Q: The target is bacterial ribonuclease H: MKQVDIFTDGSCLGNPGPGGWAAVLRYAGTQKELGGGFSGTTNNRMEILAVIEGLEALQEPCTVNLYTDSQYVRNAVEKKWLDSWQRNGWKTAARKPVKNKDLWLRLLPLLARHTVKFHWVRGHSGHPENELCDTIARGHASRGGLPPDTQAAG

The starting nanobody, numbered sequentially along its chain, is: QVQLVESGGGSVQAGGSLRLSCAASGSTFSNIVLGWYRQAPGKQRELVAAITPDSTPRYADFVKGRFTISRDNAKNTVYLQMNSLKPEDTAVYYCKAIVLSTRPPSLVPTYWGQGTQVTVSS

Predicted starting complex, target first:
């Protein structure tokens, strides 16, 4: 099974506001860069989407080392929030609808298809790939012509 | 597809100033993040400054207000004004273009210039 390193980042110029996501994939000495942006989105949505898009770019099941500085994604995975939400009908402890369910539902099959090990990194961690992700994500957040993130509206 | 031509490097005494230029061609200006990176001998290439399509600048922590990045959309050119130069700023400075695609797949092609030497003596 191929071993791939994926570096991800999300950025948003408001909450809600224009945002961008980026993923950098490394395999066998080669590198691929992905990114995109949306208006009316949030930082958390761009952070989840970067993970989704990075994993979706894989052509076959892989072993993945995934690097993110997202505490939100970290909590959902490490604190078993995804497992609990699936059992309880996607409600928080306060019995309110879980935010970003649309994106979490996209992520779940990708986590099942690949063997993903998450590496939780701080911003400015010294990984050149994380710096590149930040630059791409901020670039998309700052460009014109962003499509709306219609599921973030409200 | 994007070509980058740097200029403005050279030698200067500590405390001096230099202005680097990088002319970009081959893509729409509104879709490019432009940046300056540097590499000292034996070190990894590191970000110095970047500027988004809307002219929002970002700087590495070591810059500490000494450098200013700007872009001229009409000339498709990015500049790095470097003031209060120190010997540790000695490096090859590279221009980078990051082309933001709006079409699937969401590829982000990147391009480098050839580099320009900056040497700061005490």
């Amino acid at each position: 099974m191929k071993q791939v390193d994926i570096f991800t980042d999300g950025s948003c110029l408001g909450n809600p506001g224009p945002g961008g996501w980026a993923a950098v994939l490394r395999y066998a000495g080669t590198q691929k860069e992905l990114g995109g942006g949306f208006s009316g989105t949030t930082n958390n949505r761009m952070e989840i989407l970067a993970v989704i898009e990075g994993l979706e770019a894989l052509q076959e099941p892989c072993t993945v080392n995934l690097y993110t500085d997202s505490q939100y994604v970290r909590n959902a995975v490490e604190k078993k929030w995804l497992d609990s939400w699936q059992r309880n009908g996607w409600k928080t402890a306060a019995r309110k609808p879980v935010k970003n369910k649309d994106l979490w539902l996209r992520l779940l099959p990708l986590l099942a298809r690949h063997t993903v090990k998450f590496h939780w990194v701080r911003g400015h961690s010294g990984h050149p790939e994380n710096e590149l992700c930040d630059t791409i994500a901020r670039g998309h957040a700052s460009r014109g012509g962003l499509p709306p993130d219609t599921q973030a509206a409200g | 597809q994007v070509q980058l031509v740097e200029s403005g490097g050279g030698s200067v005494q500590a405390g001096g100033s230099l202005r680097l230029s990088c002319a970009a061609s081959g893509s729409t200006f509104s879709n490019i993040v432009l940046g300056w990176y540097r590499q000292a001998p034996g070190k990894q290439r590191e970000l110095v400054a970047a500027i988004t399509p809307d002219s929002t600048p970002r700087y590495a922590d070591f810059v500490k207000g000494r450098f200013t990045i700007s872009r001229d959309n009409a000339k498709n050119t990015v500049y790095l004004q470097m003031n209060s130069l120190k010997p540790e700023d000695t490096a090859v400075y590279y221009c980078k273009a990051i082309v933001l695609s709006t079409r699937p797949p969401s590829l982000v092609p990147t391009y480098w210039g050839q580099g320009t030497q900056v040497t700061v003596s005490s």

All structures and binding outcomes here are computed predictions, not experimental measurements.

What happens with Ile98Tyr and Val108Ile, both in the binder's CDR3?

A: This variant is predicted to bind better and becomes the parent. Ile98 touches the target's Thr135, whereas Tyr98 lies against Glu33, Leu132 and Ile136, spanning a strand and a helix. Ile108 keeps valine's backbone hydrogen bond to target Glu33 and its contacts with Glu33, Leu34 and Ile136, and also reaches Gly35. The pose shifts, bringing binder Val33 and Ala50 against Thr135. The larger side chains probably fill the interface better, though this comparison cannot divide the credit.

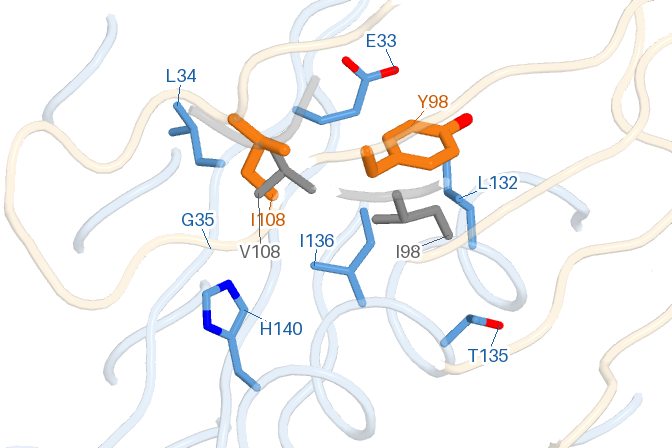
Ile98Tyr and Val108Ile near target Glu33, Leu132 and Ile136, with old side chains gray, new ones orange and target residues blue. Each close-up shows one of several predicted models, with close polar atoms joined by dashes; the discussion ignores those that don't recur across predictions.

Q: What about Ala50Trp in CDR2 with Thr110Phe in CDR3?

A: The pair is strongly disfavored by the calculation. In the parent, Ala50 sits against target Thr135 and Thr110 only grazes target Glu33. The variant has no reliable placement, so its contacts are unknown. Tryptophan may be too large for alanine's space, but either swap could be responsible.

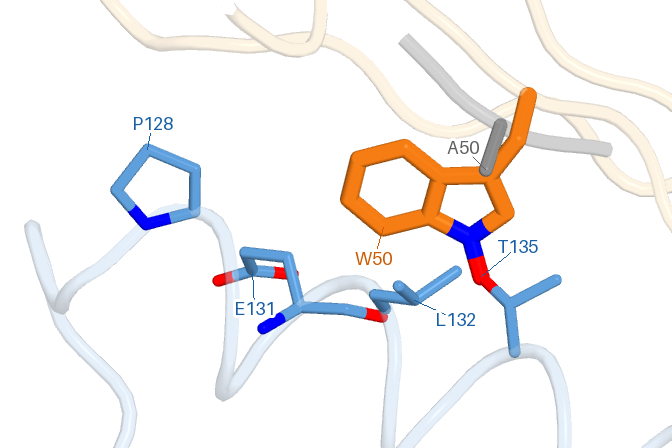
Ala50Trp beside target Glu131, Leu132 and Thr135.

Q: How does Tyr98Asn fare?

A: It scores far below the parent, and the binder cannot be positioned with certainty. A short polar amide probably cannot replace the ring's broad contact with target Glu33, Leu132 and Ile136.

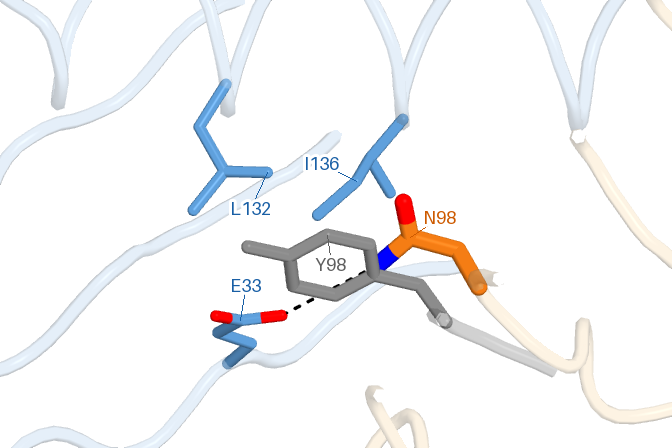
Tyr98Asn with target Glu33, Leu132 and Ile136.

Q: And Tyr98Trp together with Leu100Val, also in CDR3?

A: Predicted binding is much worse. Trp98 meets the same target residues as tyrosine. Val100 keeps leucine's contacts with target Gly139 and His140 but loses Arg143, and framework Leu47 leaves target Pro128. Valine may be too short or tryptophan too bulky; the two effects cannot be separated.

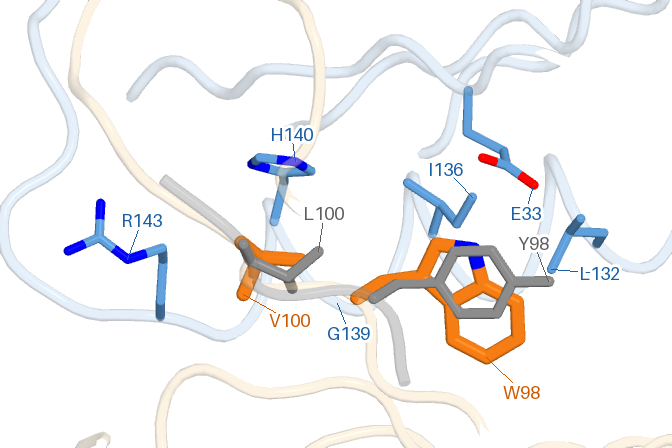
Tyr98Trp and Leu100Val near target Leu132, Ile136, His140 and Arg143.

Q: What do Val33Asn in CDR1 and Ile51Thr in CDR2 do?

A: Together they are predicted to be very damaging, leaving no trustworthy pose. The parent's Val33 rests against target Thr135, which Ile51 just brushes. Making both polar could weaken that nonpolar contact or unsettle the binder's loops.

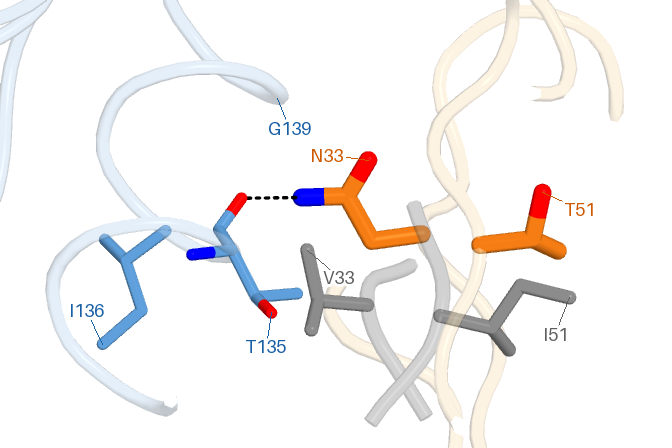
Val33Asn and Ile51Thr near target Thr135, Ile136 and Gly139.

Q: What comes of Ile32Leu in CDR1?

A: It scores above the parent and is carried forward. Neither side chain touches the target consistently, so contacts do not explain the gain. An effect on the loop's shape is possible.

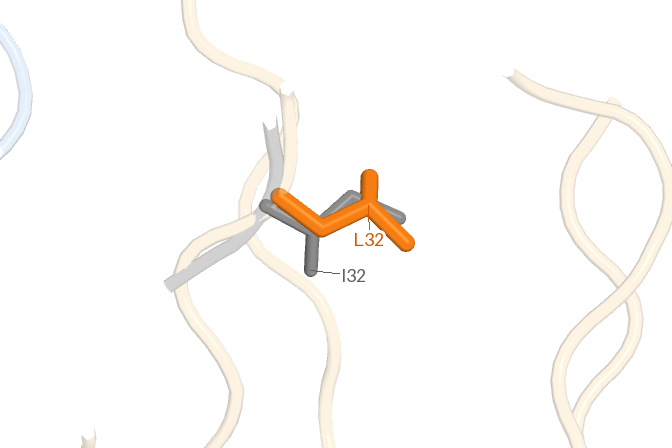
Ile32Leu, with no target residue close enough to be drawn.

Q: How about Tyr59Phe in CDR2 with Lys96Gln in CDR3?

A: This is computed to be highly unfavorable, and the variant's placement is uncertain. The parent's Tyr59 has only marginal contact with target Glu131, while Lys96 forms a salt bridge with target Glu33. Neutral glutamine cannot supply that charge pairing, which is the likelier cause, although it is not tested alone.

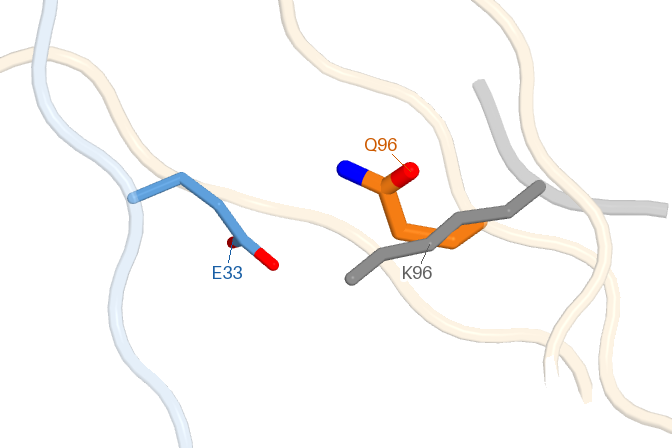
Lys96Gln beside target Glu33.

Q: What is the result of Leu100Phe?

A: The variant is predicted to bind far worse, with no dependable pose. Leucine fits against target Gly139, His140 and Arg143, at the end of a helix. A rigid, flat ring may suit that surface less well than a branched aliphatic chain.

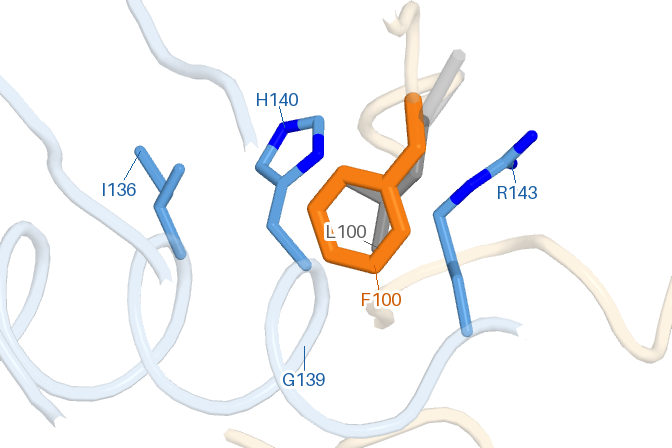
Leu100Phe with target Gly139, His140 and Arg143.

Q: And Tyr59Leu?

A: It is predicted to be tolerated, scoring about level with the parent, which stays. The faint contact with target Glu131 disappears, as does a hydrogen bond from binder Gln44 to target Arg26. Neither seems to matter much.

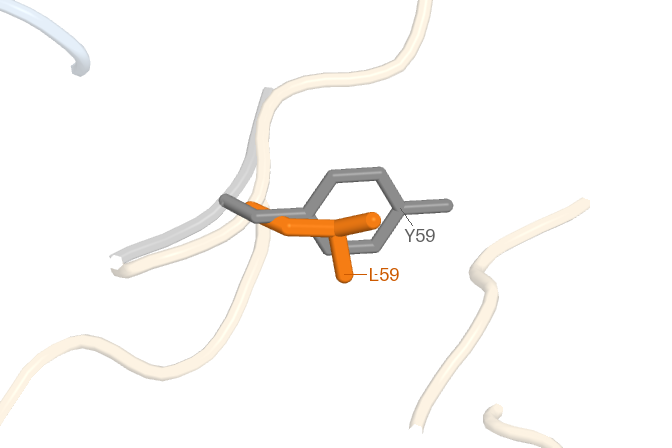
Tyr59Leu, with no target residue within drawing range.

Q: What if Ile108Val restores the starting residue?

A: The calculation heavily disfavors it. Valine retains the backbone hydrogen bond to target Glu33 and still touches Glu33 and Leu34, but loses Gly35 and Ile136. Binder Val33 also loses target Thr135. This swap isolates position 108, and suggests that isoleucine's extra carbon helps bridge the target's strand and helix.

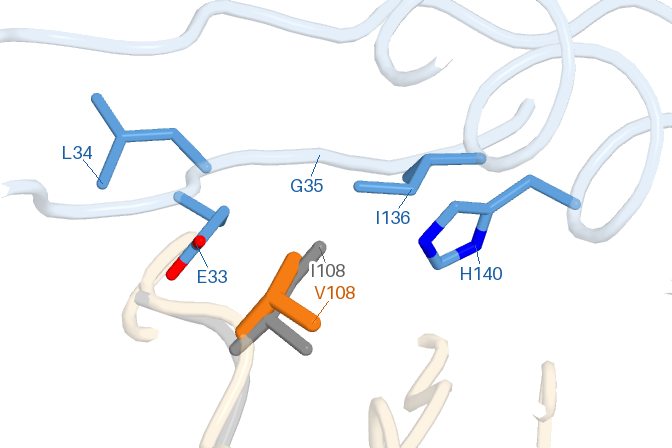
Ile108Val with target Glu33, Leu34, Gly35 and Ile136.

Q: What happens with Pro57Ala in CDR2 and Tyr98Thr?

A: The pair scores well below the parent and yields no convincing complex. Pro57 has no lasting target contact, whereas Tyr98 covers target Glu33, Leu132 and Ile136. A small residue at 98 probably leaves a gap, as with asparagine, though removing proline could also loosen CDR2.

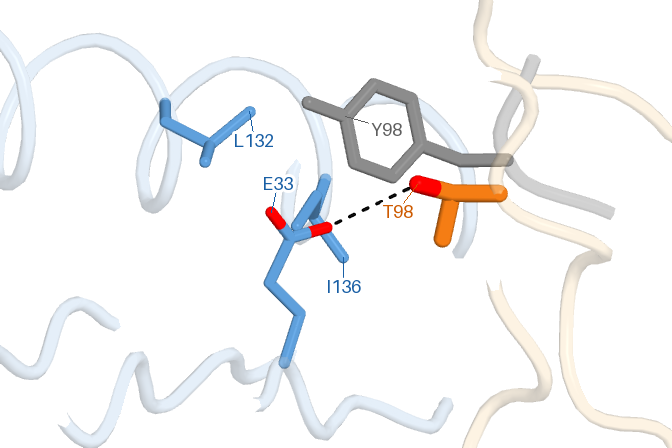
Tyr98Thr with target Glu33, Leu132 and Ile136.

Q: What does Pro105Ser in CDR3 do?

A: It is predicted to be highly advantageous, and this variant becomes the parent. Proline makes no persistent target contact, while serine hydrogen-bonds to target Glu53. Its neighbors engage too: binder Arg103 forms a backbone-to-backbone hydrogen bond with target Gly37, and binder Pro104 touches Phe38 and hydrogen-bonds through its backbone to Trp21. Binder Gln44 and Leu47 lose their respective contacts with target Arg26 and Leu132. Besides adding a hydroxyl, the swap probably frees the loop to lie along the target's strand.

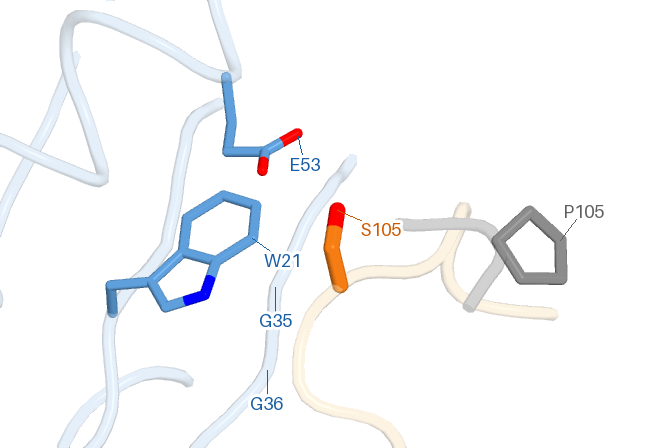
Pro105Ser near target Trp21, Gly35, Gly36 and Glu53, with the old binder laid onto the new pose.

Q: How does Leu100Tyr compare?

A: Its predicted binding is much worse. In this parent, Leu100 touches target Gly139 and His140, and its backbone hydrogen-bonds to Arg143. Tyrosine touches all of these but loses the bond. Binder Leu47 regains target Leu132, yet the hydrogen bonds from binder Asn31 to Arg143 and binder Arg103 to Gly37 vanish, along with binder Thr102's contact with Gly145. The ring seems to displace the surrounding loops, consistent with the phenylalanine result.

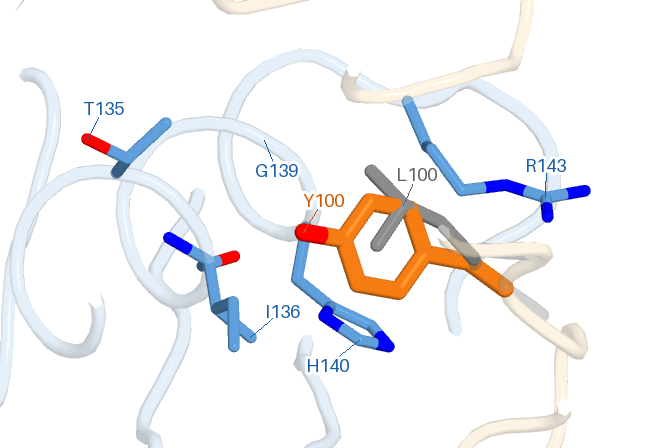
Leu100Tyr with target Gly139, His140 and Arg143.

Q: And Leu100Ile?

A: The calculation finds it roughly neutral, so leucine stays. Isoleucine keeps target His140 and the backbone bond to Arg143, trading contact with Gly139 for contact with Arg143. Binder Gln44 regains its bond to target Arg26. An aliphatic chain of leucine's size apparently serves with either branching.

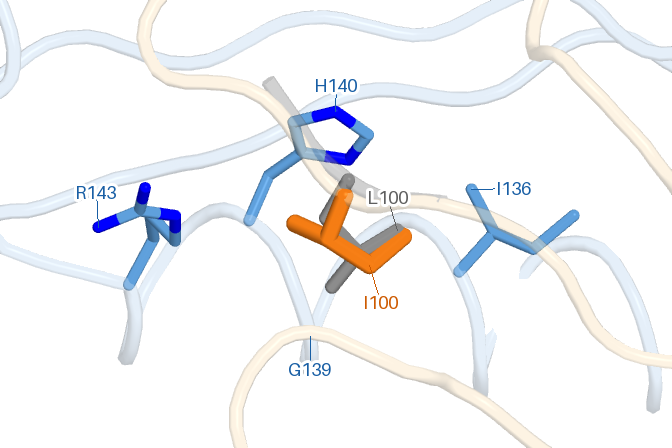
Leu100Ile with target Gly139, His140 and Arg143.

Q: What about Thr56Gly in CDR2 with Arg103Leu in CDR3?

A: They are computed to be very unfavorable, and no pose is credible. The parent's Thr56 touches and hydrogen-bonds to target Arg138, and glycine removes that side chain. Arg103 bonds to target Gly37 through its backbone, which leucine could in principle still do. Losing threonine is the simpler explanation, but neither swap is isolated.

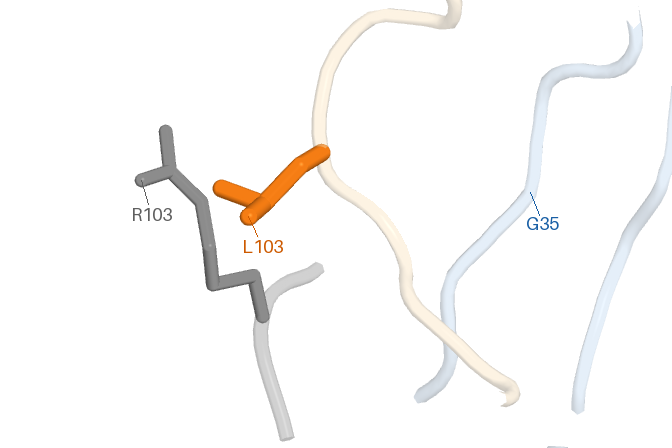
Arg103Leu near target Gly35, with the variant laid onto the parent's pose.

Q: Which design is best overall?

A: The one carrying Ile32Leu, Ile98Tyr, Pro105Ser and Val108Ile. It is predicted to bind far better than the start, and its interface is modelled with confidence: QVQLVESGGGSVQAGGSLRLSCAASGSTFSNLVLGWYRQAPGKQRELVAAITPDSTPRYADFVKGRFTISRDNAKNTVYLQMNSLKPEDTAVYYCKAYVLSTRPSSLIPTYWGQGTQVTVSS

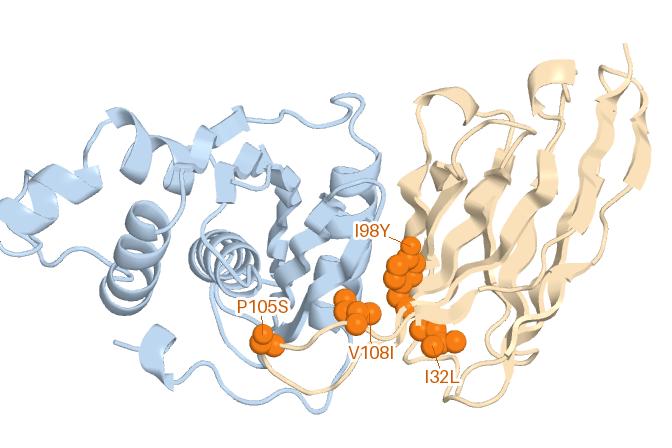
The final complex, with the target pale blue, the binder pale orange and the side chains that differ from the start as orange spheres.

Q: What does this target want from a binder?

A: The predictions favor a CDR3 running along the target's strand, with backbone hydrogen bonds from binder positions 103, 106 and 108 to Gly37, Gly35 and Glu33. They favor serine over proline at 105, facing target Glu53. Between strand and helix they favor tyrosine at 98 and isoleucine at 108, both reaching target Ile136, and at 100 they favor leucine or isoleucine against target His140. Away from the interface, leucine is preferred at 32, while 59 accepts tyrosine or leucine.

The best model also keeps binder Val33 and Ala50 against target Thr135, Thr56 bonded to Arg138, and salt bridges from Lys96 to Glu33 and Arg58 to Asp134. Evidence for these is weaker, since none is changed alone. The calculations argue most clearly against an aromatic ring at 100, a small polar residue at 98, and shortening 108 to valine.